The target was the DUF3786 domain-containing protein of a Deltaproteobacteria bacterium.

Target sequence: MARIDDYKESFRLASEELKKVNPHRLAKLSGASIEVTGEGYPQIKLPFFNKEHILTIGEKVDIVCAGDGKDVPLPEKIVISHYLLKADGSRLTGNLINFRQIPDGHFYYSAFQTRSTDPLCMTFGKNPKSLLECGIELGAIPSKYGDYSIRVSVLPRVPLILVVWKGDDEFPPEASILFDDSIVNYLPVEDIAVISGMTVYRLMGLKRQLQSKDNKK

Starting minibinder: MKKGKKITKEEREIIKEAAVKDAKQQGGDEAVEEVKKYVKEASNEELYYIANYLADFNEKAYALLQ

Backbone model:
Amino acid sequence: MARIDDYKESFRLASEELKKVNPHRLAKLSGASIEVTGEGYPQIKLPFFNKEHILTIGEKVDIVCAGDGKDVPLPEKIVISHYLLKADGSRLTGNLINFRQIPDGHFYYSAFQTRSTDPLCMTFGKNPKSLLECGIELGAIPSKYGDYSIRVSVLPRVPLILVVWKGDDEFPPEASILFDDSIVNYLPVEDIAVISGMTVYRLMGLKRQLQSKDNKK
Amino acid sequence: MKKGKKITKEEREIIKEAAVKDAKQQGGDEAVEEVKKYVKEASNEELYYIANYLADFNEKAYALLQ
Repeated sequence: MARIDDYKESFRLASEELKKVNPHRLAKLSGASIEVTGEGYPQIKLPFFNKEHILTIGEKVDIVCAGDGKDVPLPEKIVISHYLLKADGSRLTGNLINFRQIPDGHFYYSAFQTRSTDPLCMTFGKNPKSLLECGIELGAIPSKYGDYSIRVSVLPRVPLILVVWKGDDEFPPEASILFDDSIVNYLPVEDIAVISGMTVYRLMGLKRQLQSKDNKK
Repeated sequence: MKKGKKITKEEREIIKEAAVKDAKQQGGDEAVEEVKKYVKEASNEELYYIANYLADFNEKAYALLQ
């Protein structure tokens, strides 16, 4: 996984590619919206984890989270940029696949598990009811898979379905993440693992917040 | 730092610093205070997964896992 210098180079390269494509096409094929500033710069707007993000294509490309305009971490800028560049307009198919079914998923599966499904299971396996409660802060909605599941729209055309089985005296809890099979038209496999980790990390933090509000420490 | 092994004070401080840097980028002072509490209270297993997540973005966290 990349060091900070590798992320700077990745974002530089993605920024160069973003400048070469018609920005109206970027917005159309990704499900984002587009406006042009008074200075003539395109602004592509899309939700990322239920918060509006604005990508401005000026002399330099940059991305801010709407509202406070604070800097977006480089890994998130990279994922958003790769999404915009790879997006081809494919519709959701409704055919759900697991990570290993994604082309080249085998190479990243161990990292995917350590970043996402393992901590998802650790965090929610004993109390999976809190999965939805935490997920609401990310704009999640309930899903019908497994014992407990939520659907998180990470990007406009990239939903993740996080599934938890509680288990019992004979079987430990389990967790999985399912993807619409169209995801291969929007993100490379490395980025799919990254957004899966981002999703679970956010949920871990949100669970701690809910525990603090309950005054059960 | 390996799965299942005790986490040293030094390792916990490295994870805390990495998590604080990440929180500053995403949420400012309120998020920083929340993550400091989280890391202080986290179990060894939680810290292992936190470190694995942060290692993608933080060289010191990455070094802990080597």

All structures and binding outcomes described here were predicted computationally, and none was measured in an experiment.

## Variant 1: Tyr53 and Phe57

Changing tyrosine 53 to phenylalanine and phenylalanine 57 to tyrosine, both in the binder's third helix, raised computed binding greatly. Without a hydroxyl, Phe53 still lay against the target's Gly197, Met198 and Tyr201. Ring 57 left the target's Tyr7, kept Pro75, and reached Pro73 and Glu76, hydrogen bonding to the latter. Each ring plausibly matched the polarity of its surroundings better, though neither was tested alone. This variant became the incumbent.

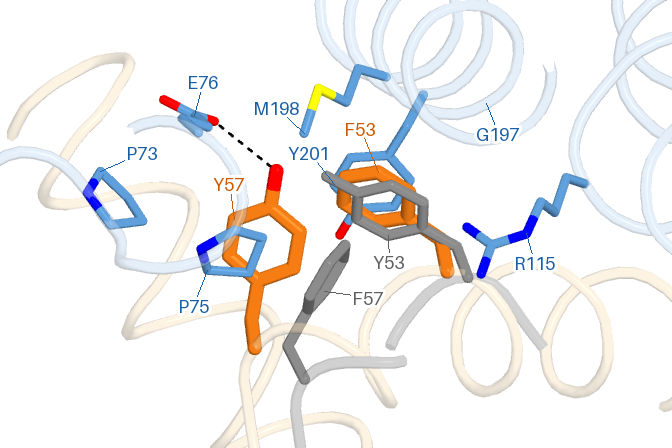
Tyrosine 53 to phenylalanine and phenylalanine 57 to tyrosine near target Pro75, Glu76, Met198 and Tyr201, with old side chains gray, new ones orange and target residues blue. The close-ups each come from a single predicted structure, whose polar contacts are dashed; the text goes by what most predictions agree on, which may be fewer bonds.

## Variant 2: Asp22 and Ile50

With aspartate 22 changed to serine and isoleucine 50 to alanine, predicted affinity was lower. Ile50, in the third helix, had rested on the target's Tyr201, which alanine scarcely reached. Asp22, in the first helix, had only grazed that ring, and serine made no lasting contact. Lost hydrophobic packing was the likelier cause, although the salt bridge from binder Lys3 to target Asp118 also disappeared.

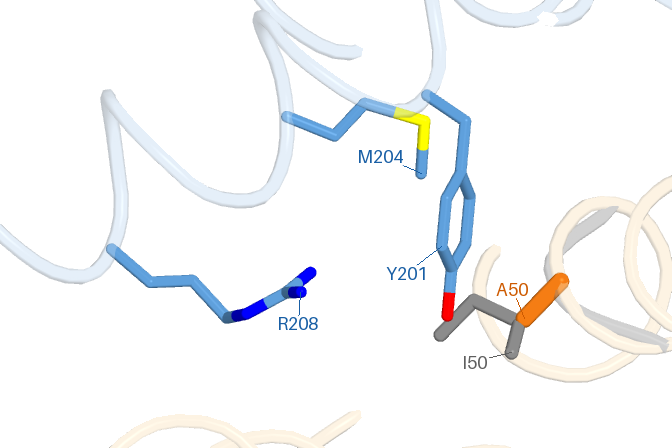
Isoleucine 50 to alanine, beside target Tyr201, Met204 and Arg208.

## Variant 3: Tyr49 and Glu59

Replacing tyrosine 49 with alanine and glutamate 59 with phenylalanine was predicted to be strongly deleterious. Tyr49 had covered the target's Thr114, Asp118, Pro119 and Met122, while Glu59, in the fourth helix, had hydrogen bonded to the backbone of target Arg3 and Ile4. Alanine could hardly cover that surface, and phenylalanine cannot make those bonds, but the variant could not be placed reliably on the target, leaving the cause uncertain.

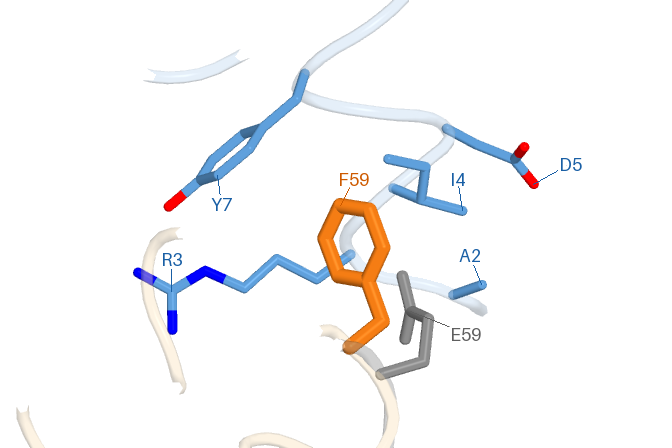
Glutamate 59 to phenylalanine near target Ala2, Arg3 and Ile4, with the variant overlaid on the incumbent's pose.

## Variant 4: Tyr38 and Ile50

Computed binding went down when tyrosine 38 became histidine and isoleucine 50 became glycine. In the second helix, the smaller His38 still leaned on the target's Arg208, but Gly50 left target Tyr201 nearly untouched. Glycine also tends to destabilize helices. A second loss on shortening residue 50 suggested a need for bulk there, though both tests included another replacement.

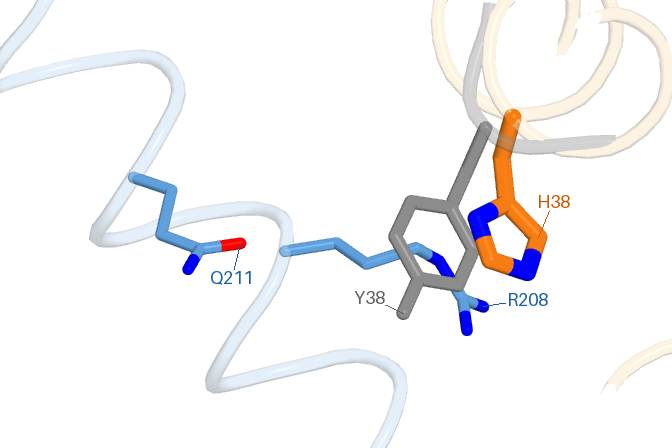
Tyrosine 38 to histidine, beside target Arg208 and Gln211.

## Variant 5: Asn52

The single replacement of asparagine 52 by glutamine was predicted to bind worse. Both amides lay against the target's Thr114 from the third helix. Binder Tyr49 lost its own contact with that threonine, so the longer side chain may have crowded the site, but the contacts offered no firm explanation.

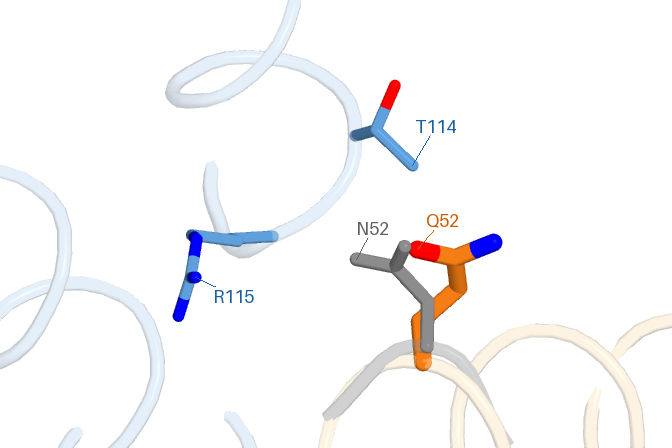
Asparagine 52 to glutamine, beside target Thr114 and Arg115.

## Variant 6: Glu34 and Tyr57

Changing glutamate 34 to aspartate and tyrosine 57 to glutamate gave a much lower predicted affinity. The shorter Asp34, in the second helix, lost the hydrogen bond to the target's Ser212. Glu57 still touched target Pro73 and Pro75 and bonded to the backbone of Leu74, but lost Glu76. A carboxylate was probably a poor substitute for a ring between prolines and near another acid.

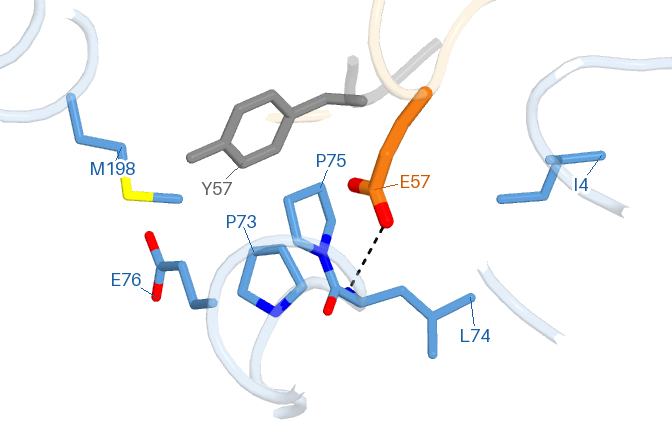
Tyrosine 57 to glutamate, among target Pro73, Leu74, Pro75 and Glu76.

## Variant 7: Phe53 and Leu54

A variant taking phenylalanine 53 to isoleucine and leucine 54 to tyrosine was predicted to bind far worse. Phe53 had covered the target's Gly197, Met198 and Tyr201, and Leu54 had also met Tyr201. No dependable arrangement of the complex emerged. Losing a flat ring, adding a bulky neighbor, or both may have spoiled the fit.

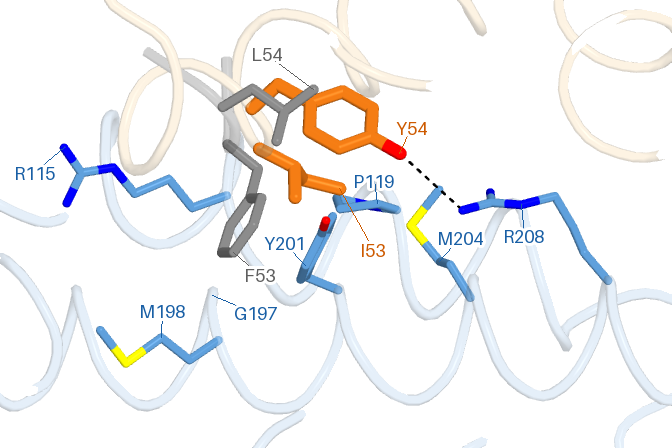
Phenylalanine 53 to isoleucine and leucine 54 to tyrosine, near target Gly197, Met198 and Tyr201.

## Variant 8: Lys37 and Asp56

When lysine 37 became arginine and aspartate 56 became glutamate, computed binding went down sharply. Residue 37, in the second helix, only brushed the target in either form. Asp56, in the third, had formed salt bridges with target Arg3 and Arg115 and nestled against Tyr7 and Pro75. Glu56 kept the Arg115 bridge and hydrogen bonding to Tyr7, but lost Arg3 and the packing. The site appeared sensitive to side-chain length as well as charge.

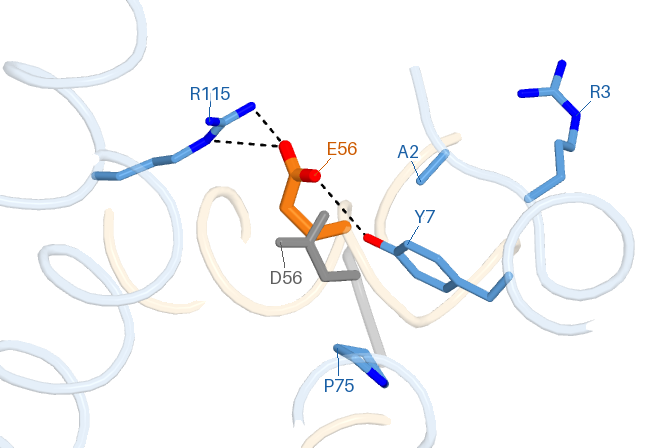
Aspartate 56 to glutamate, among target Arg3, Tyr7, Pro75 and Arg115.

## Variant 9: Glu34 and Glu46

Replacing glutamate 34 with glutamine and glutamate 46 with tryptophan was predicted to be deleterious. Gln34 lost the hydrogen bond to the target's Ser212. Trp46, early in the third helix, kept target Met122 and added Thr123 and Met204, while binder Leu54 slipped off target Tyr201. The broader contact did not compensate, perhaps because two acids had been removed near the target's Arg208.

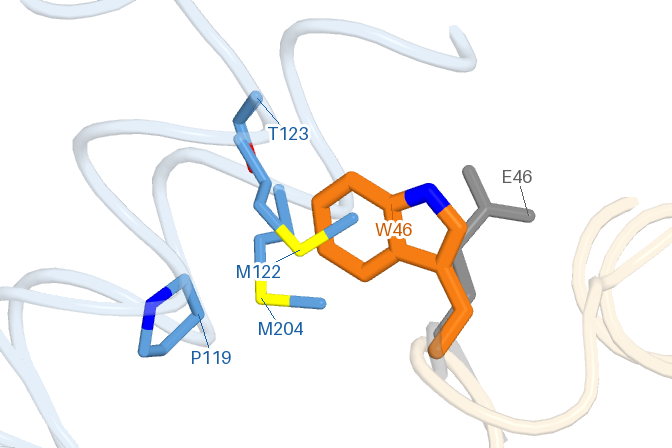
Glutamate 46 to tryptophan, beside target Met122, Thr123 and Met204.

## Variant 10: Lys37

Changing lysine 37 to glutamate left predicted affinity about the same. Lysine had only skimmed the target's Asn215, and glutamate found no stable partner. Tolerance of a charge reversal suggested a peripheral position. The incumbent was retained.

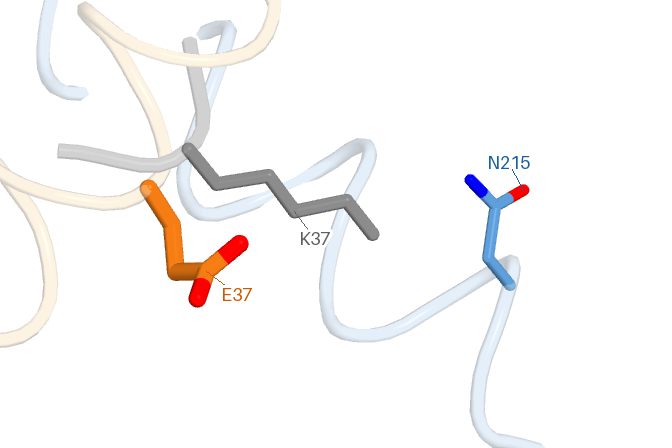
Lysine 37 to glutamate, near target Asn215.

## Variant 11: Ile7 and Tyr38

With isoleucine 7 changed to valine and tyrosine 38 to tryptophan, computed binding went up markedly. Residue 7, in a binder loop, made no persistent target contact in either form. Whereas Tyr38 had leaned only on target Arg208, Trp38 also spread over Tyr201, Met204 and Gly205. Glycine leaves room on a helix surface for a broad ring, so the indole probably supplied the gain, although it was not tested alone. Both replacements passed into the new incumbent.

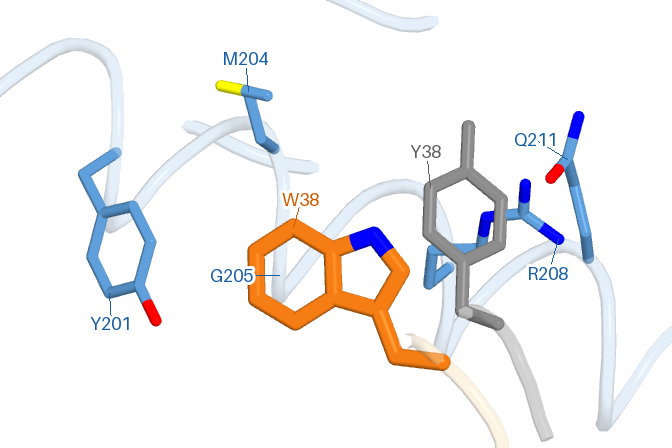
Tyrosine 38 to tryptophan, against target Tyr201, Met204, Gly205 and Arg208.

## Variant 12: Lys24 and Gln26

Changing lysine 24 to tyrosine and glutamine 26 to tryptophan, late in the first helix, was predicted to be highly deleterious. Residue 24 lost a backbone hydrogen bond with the target's Lys70, and residue 26 left target Pro73. Binder Gln25 and Gly27 also let go of this target loop, suggesting that the large rings had displaced the whole segment.

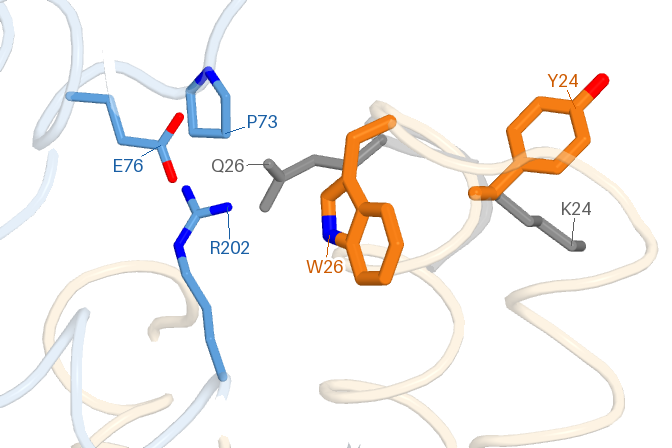
Glutamine 26 to tryptophan and lysine 24 to tyrosine, with target Pro73, Glu76 and Arg202.

## Variant 13: Gly27 and Lys37

Replacing glycine 27 and lysine 37, each with glutamate, was predicted to be neutral. Loop residue 27 traded its backbone hydrogen bond with the target's Lys70 for a salt bridge with Arg208 and a hydrogen bond to Gln209. Residue 37 lost a hydrogen bond to target Ser212, which binder Glu34 took up. These exposed polar exchanges seemed to cancel, and neither replacement was kept.

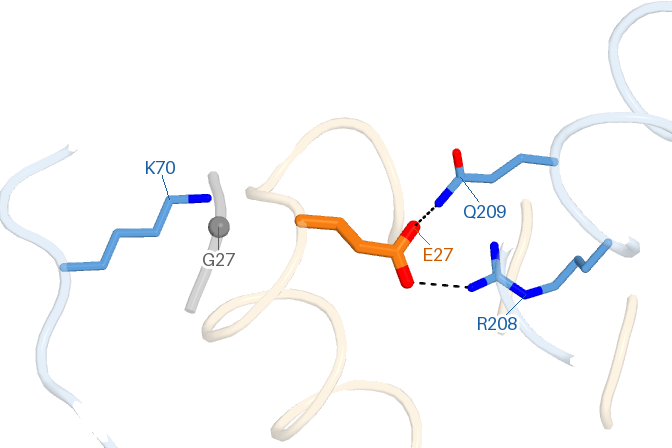
Glycine 27 to glutamate, with target Lys70, Arg208 and Gln209.

## Variant 14: Glu46

Predicted affinity was lower after glutamate 46 alone was changed to tyrosine. The ring kept the target's Met122, added Met204 and hydrogen bonded to Thr123, but gave up the salt bridge that Glu46 made with Arg208 in this incumbent. Together with the tryptophan variant, this suggested that a flexible acid suited the position better than an aromatic ring.

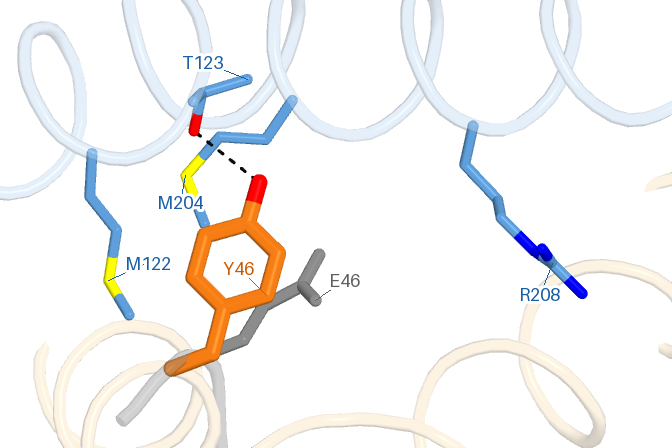
Glutamate 46 to tyrosine, among target Met122, Thr123, Met204 and Arg208.

## Variant 15: Gln25 and Glu34

Computed binding was essentially unchanged when glutamine 25 became asparagine and glutamate 34 became glutamine. Asn25 drew back from the target's Pro73, and Gln34 stayed against target Gln209 without the hydrogen bond. Neither interaction seemed essential, which pointed to Trp46 as the likelier liability in variant 9. The incumbent stood.

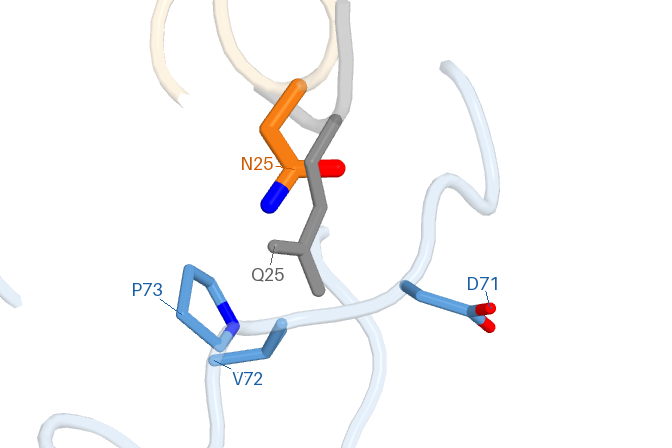
Glutamine 25 to asparagine, beside target Asp71, Val72 and Pro73.

## Variant 16: Asp22

Changing aspartate 22 to leucine gave a variant predicted to bind better. Aspartate had barely reached the target's Tyr201, whereas leucine settled against target Pro73, and binder Gln25 gained a hydrogen bond to target Asp71. A nonpolar side chain plausibly suited the proline ring, offering packing that neither aspartate nor serine had provided. This variant became the incumbent.

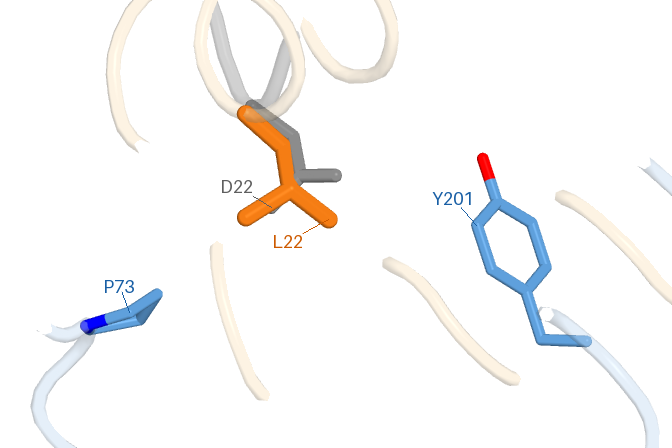
Aspartate 22 to leucine, with target Pro73 and Tyr201.

## Variant 17: Tyr62

The replacement of tyrosine 62 by alanine was predicted to be neutral. The fourth helix lost its ring contact with the target's Arg3, and binder Glu59 lost its hydrogen bonds to the backbone of target Arg3 and Ile4. These contacts with the target's N terminus apparently contributed little. The replacement was not carried forward.

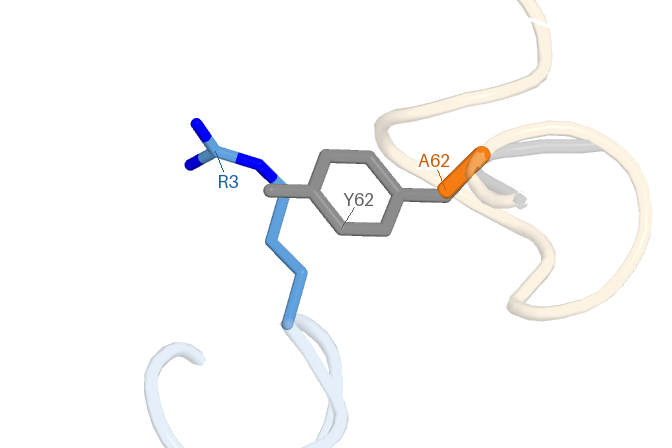
Tyrosine 62 to alanine, beside target Arg3.

## Variant 18: Ala42 and Glu59

With alanine 42 changed to aspartate and glutamate 59 to asparagine, computed binding went down. Loop residue 42 only grazed the target's Arg208, before and after. Asn59 preserved the hydrogen bonds to the target backbone but no longer packed against Arg3. Since variant 17 had tolerated losing that packing, the contacts did not explain the decline.

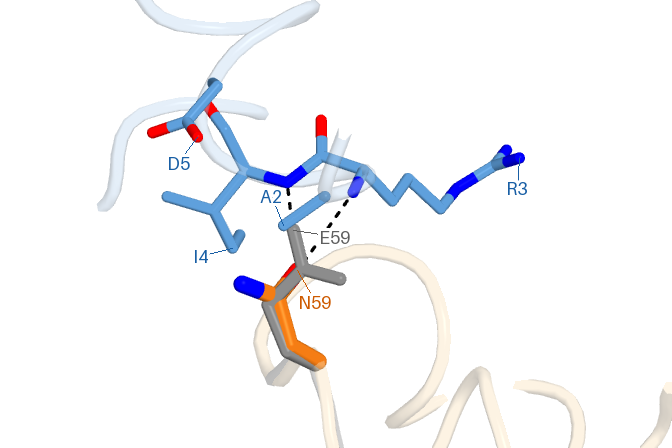
Glutamate 59 to asparagine, beside target Ala2, Arg3, Ile4 and Asp5.

## The final design

Variant 16 was the best overall, with a confidently modelled interface and far higher predicted affinity than the starting design. Its replacements were Val7, Leu22, Trp38, Phe53 and Tyr57.

Final sequence: MKKGKKVTKEEREIIKEAAVKLAKQQGGDEAVEEVKKWVKEASNEELYYIANFLADYNEKAYALLQ

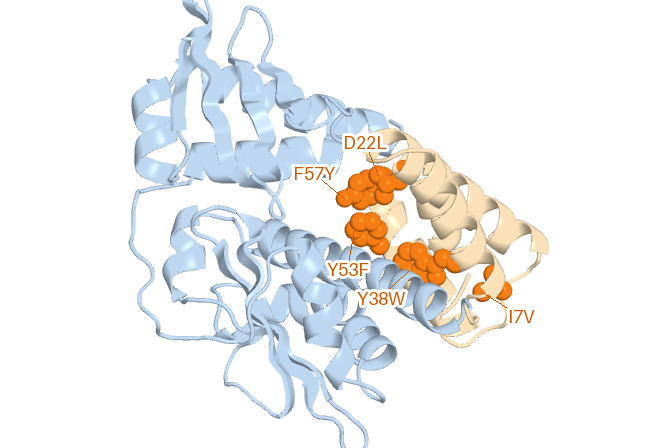
The final complex, with the target pale blue, the binder pale orange and side chains that differ from the start as orange spheres.

The predictions favored a hydrophobic core around the target's Tyr201, formed by phenylalanine at binder position 53, a bulky aliphatic residue at 50 and tryptophan at 38. On one side, binder Tyr49 covered target Pro119 and Met122. On the other, leucine at 22 and tyrosine at 57 met target Pro73, with the tyrosine also bonding to Glu76. Apart from Leu22, these preferences were inferred from paired replacements.

Among the binder's polar positions, the predictions favored short side chains at 52 and 56: asparagine against target Thr114, and aspartate between target Arg3 and Arg115. They also favored glutamate at 46, near target Arg208. Binder positions 25, 27, 34, 37 and 62 tolerated some change.

The changes to avoid, by the same predictions, were aromatic rings at binder position 46 and lengthening of residue 52. Less certainly, they included trimming 49 or 50, lengthening 56, an acid at 57, replacing Glu59, and large rings at 24, 26 or 54.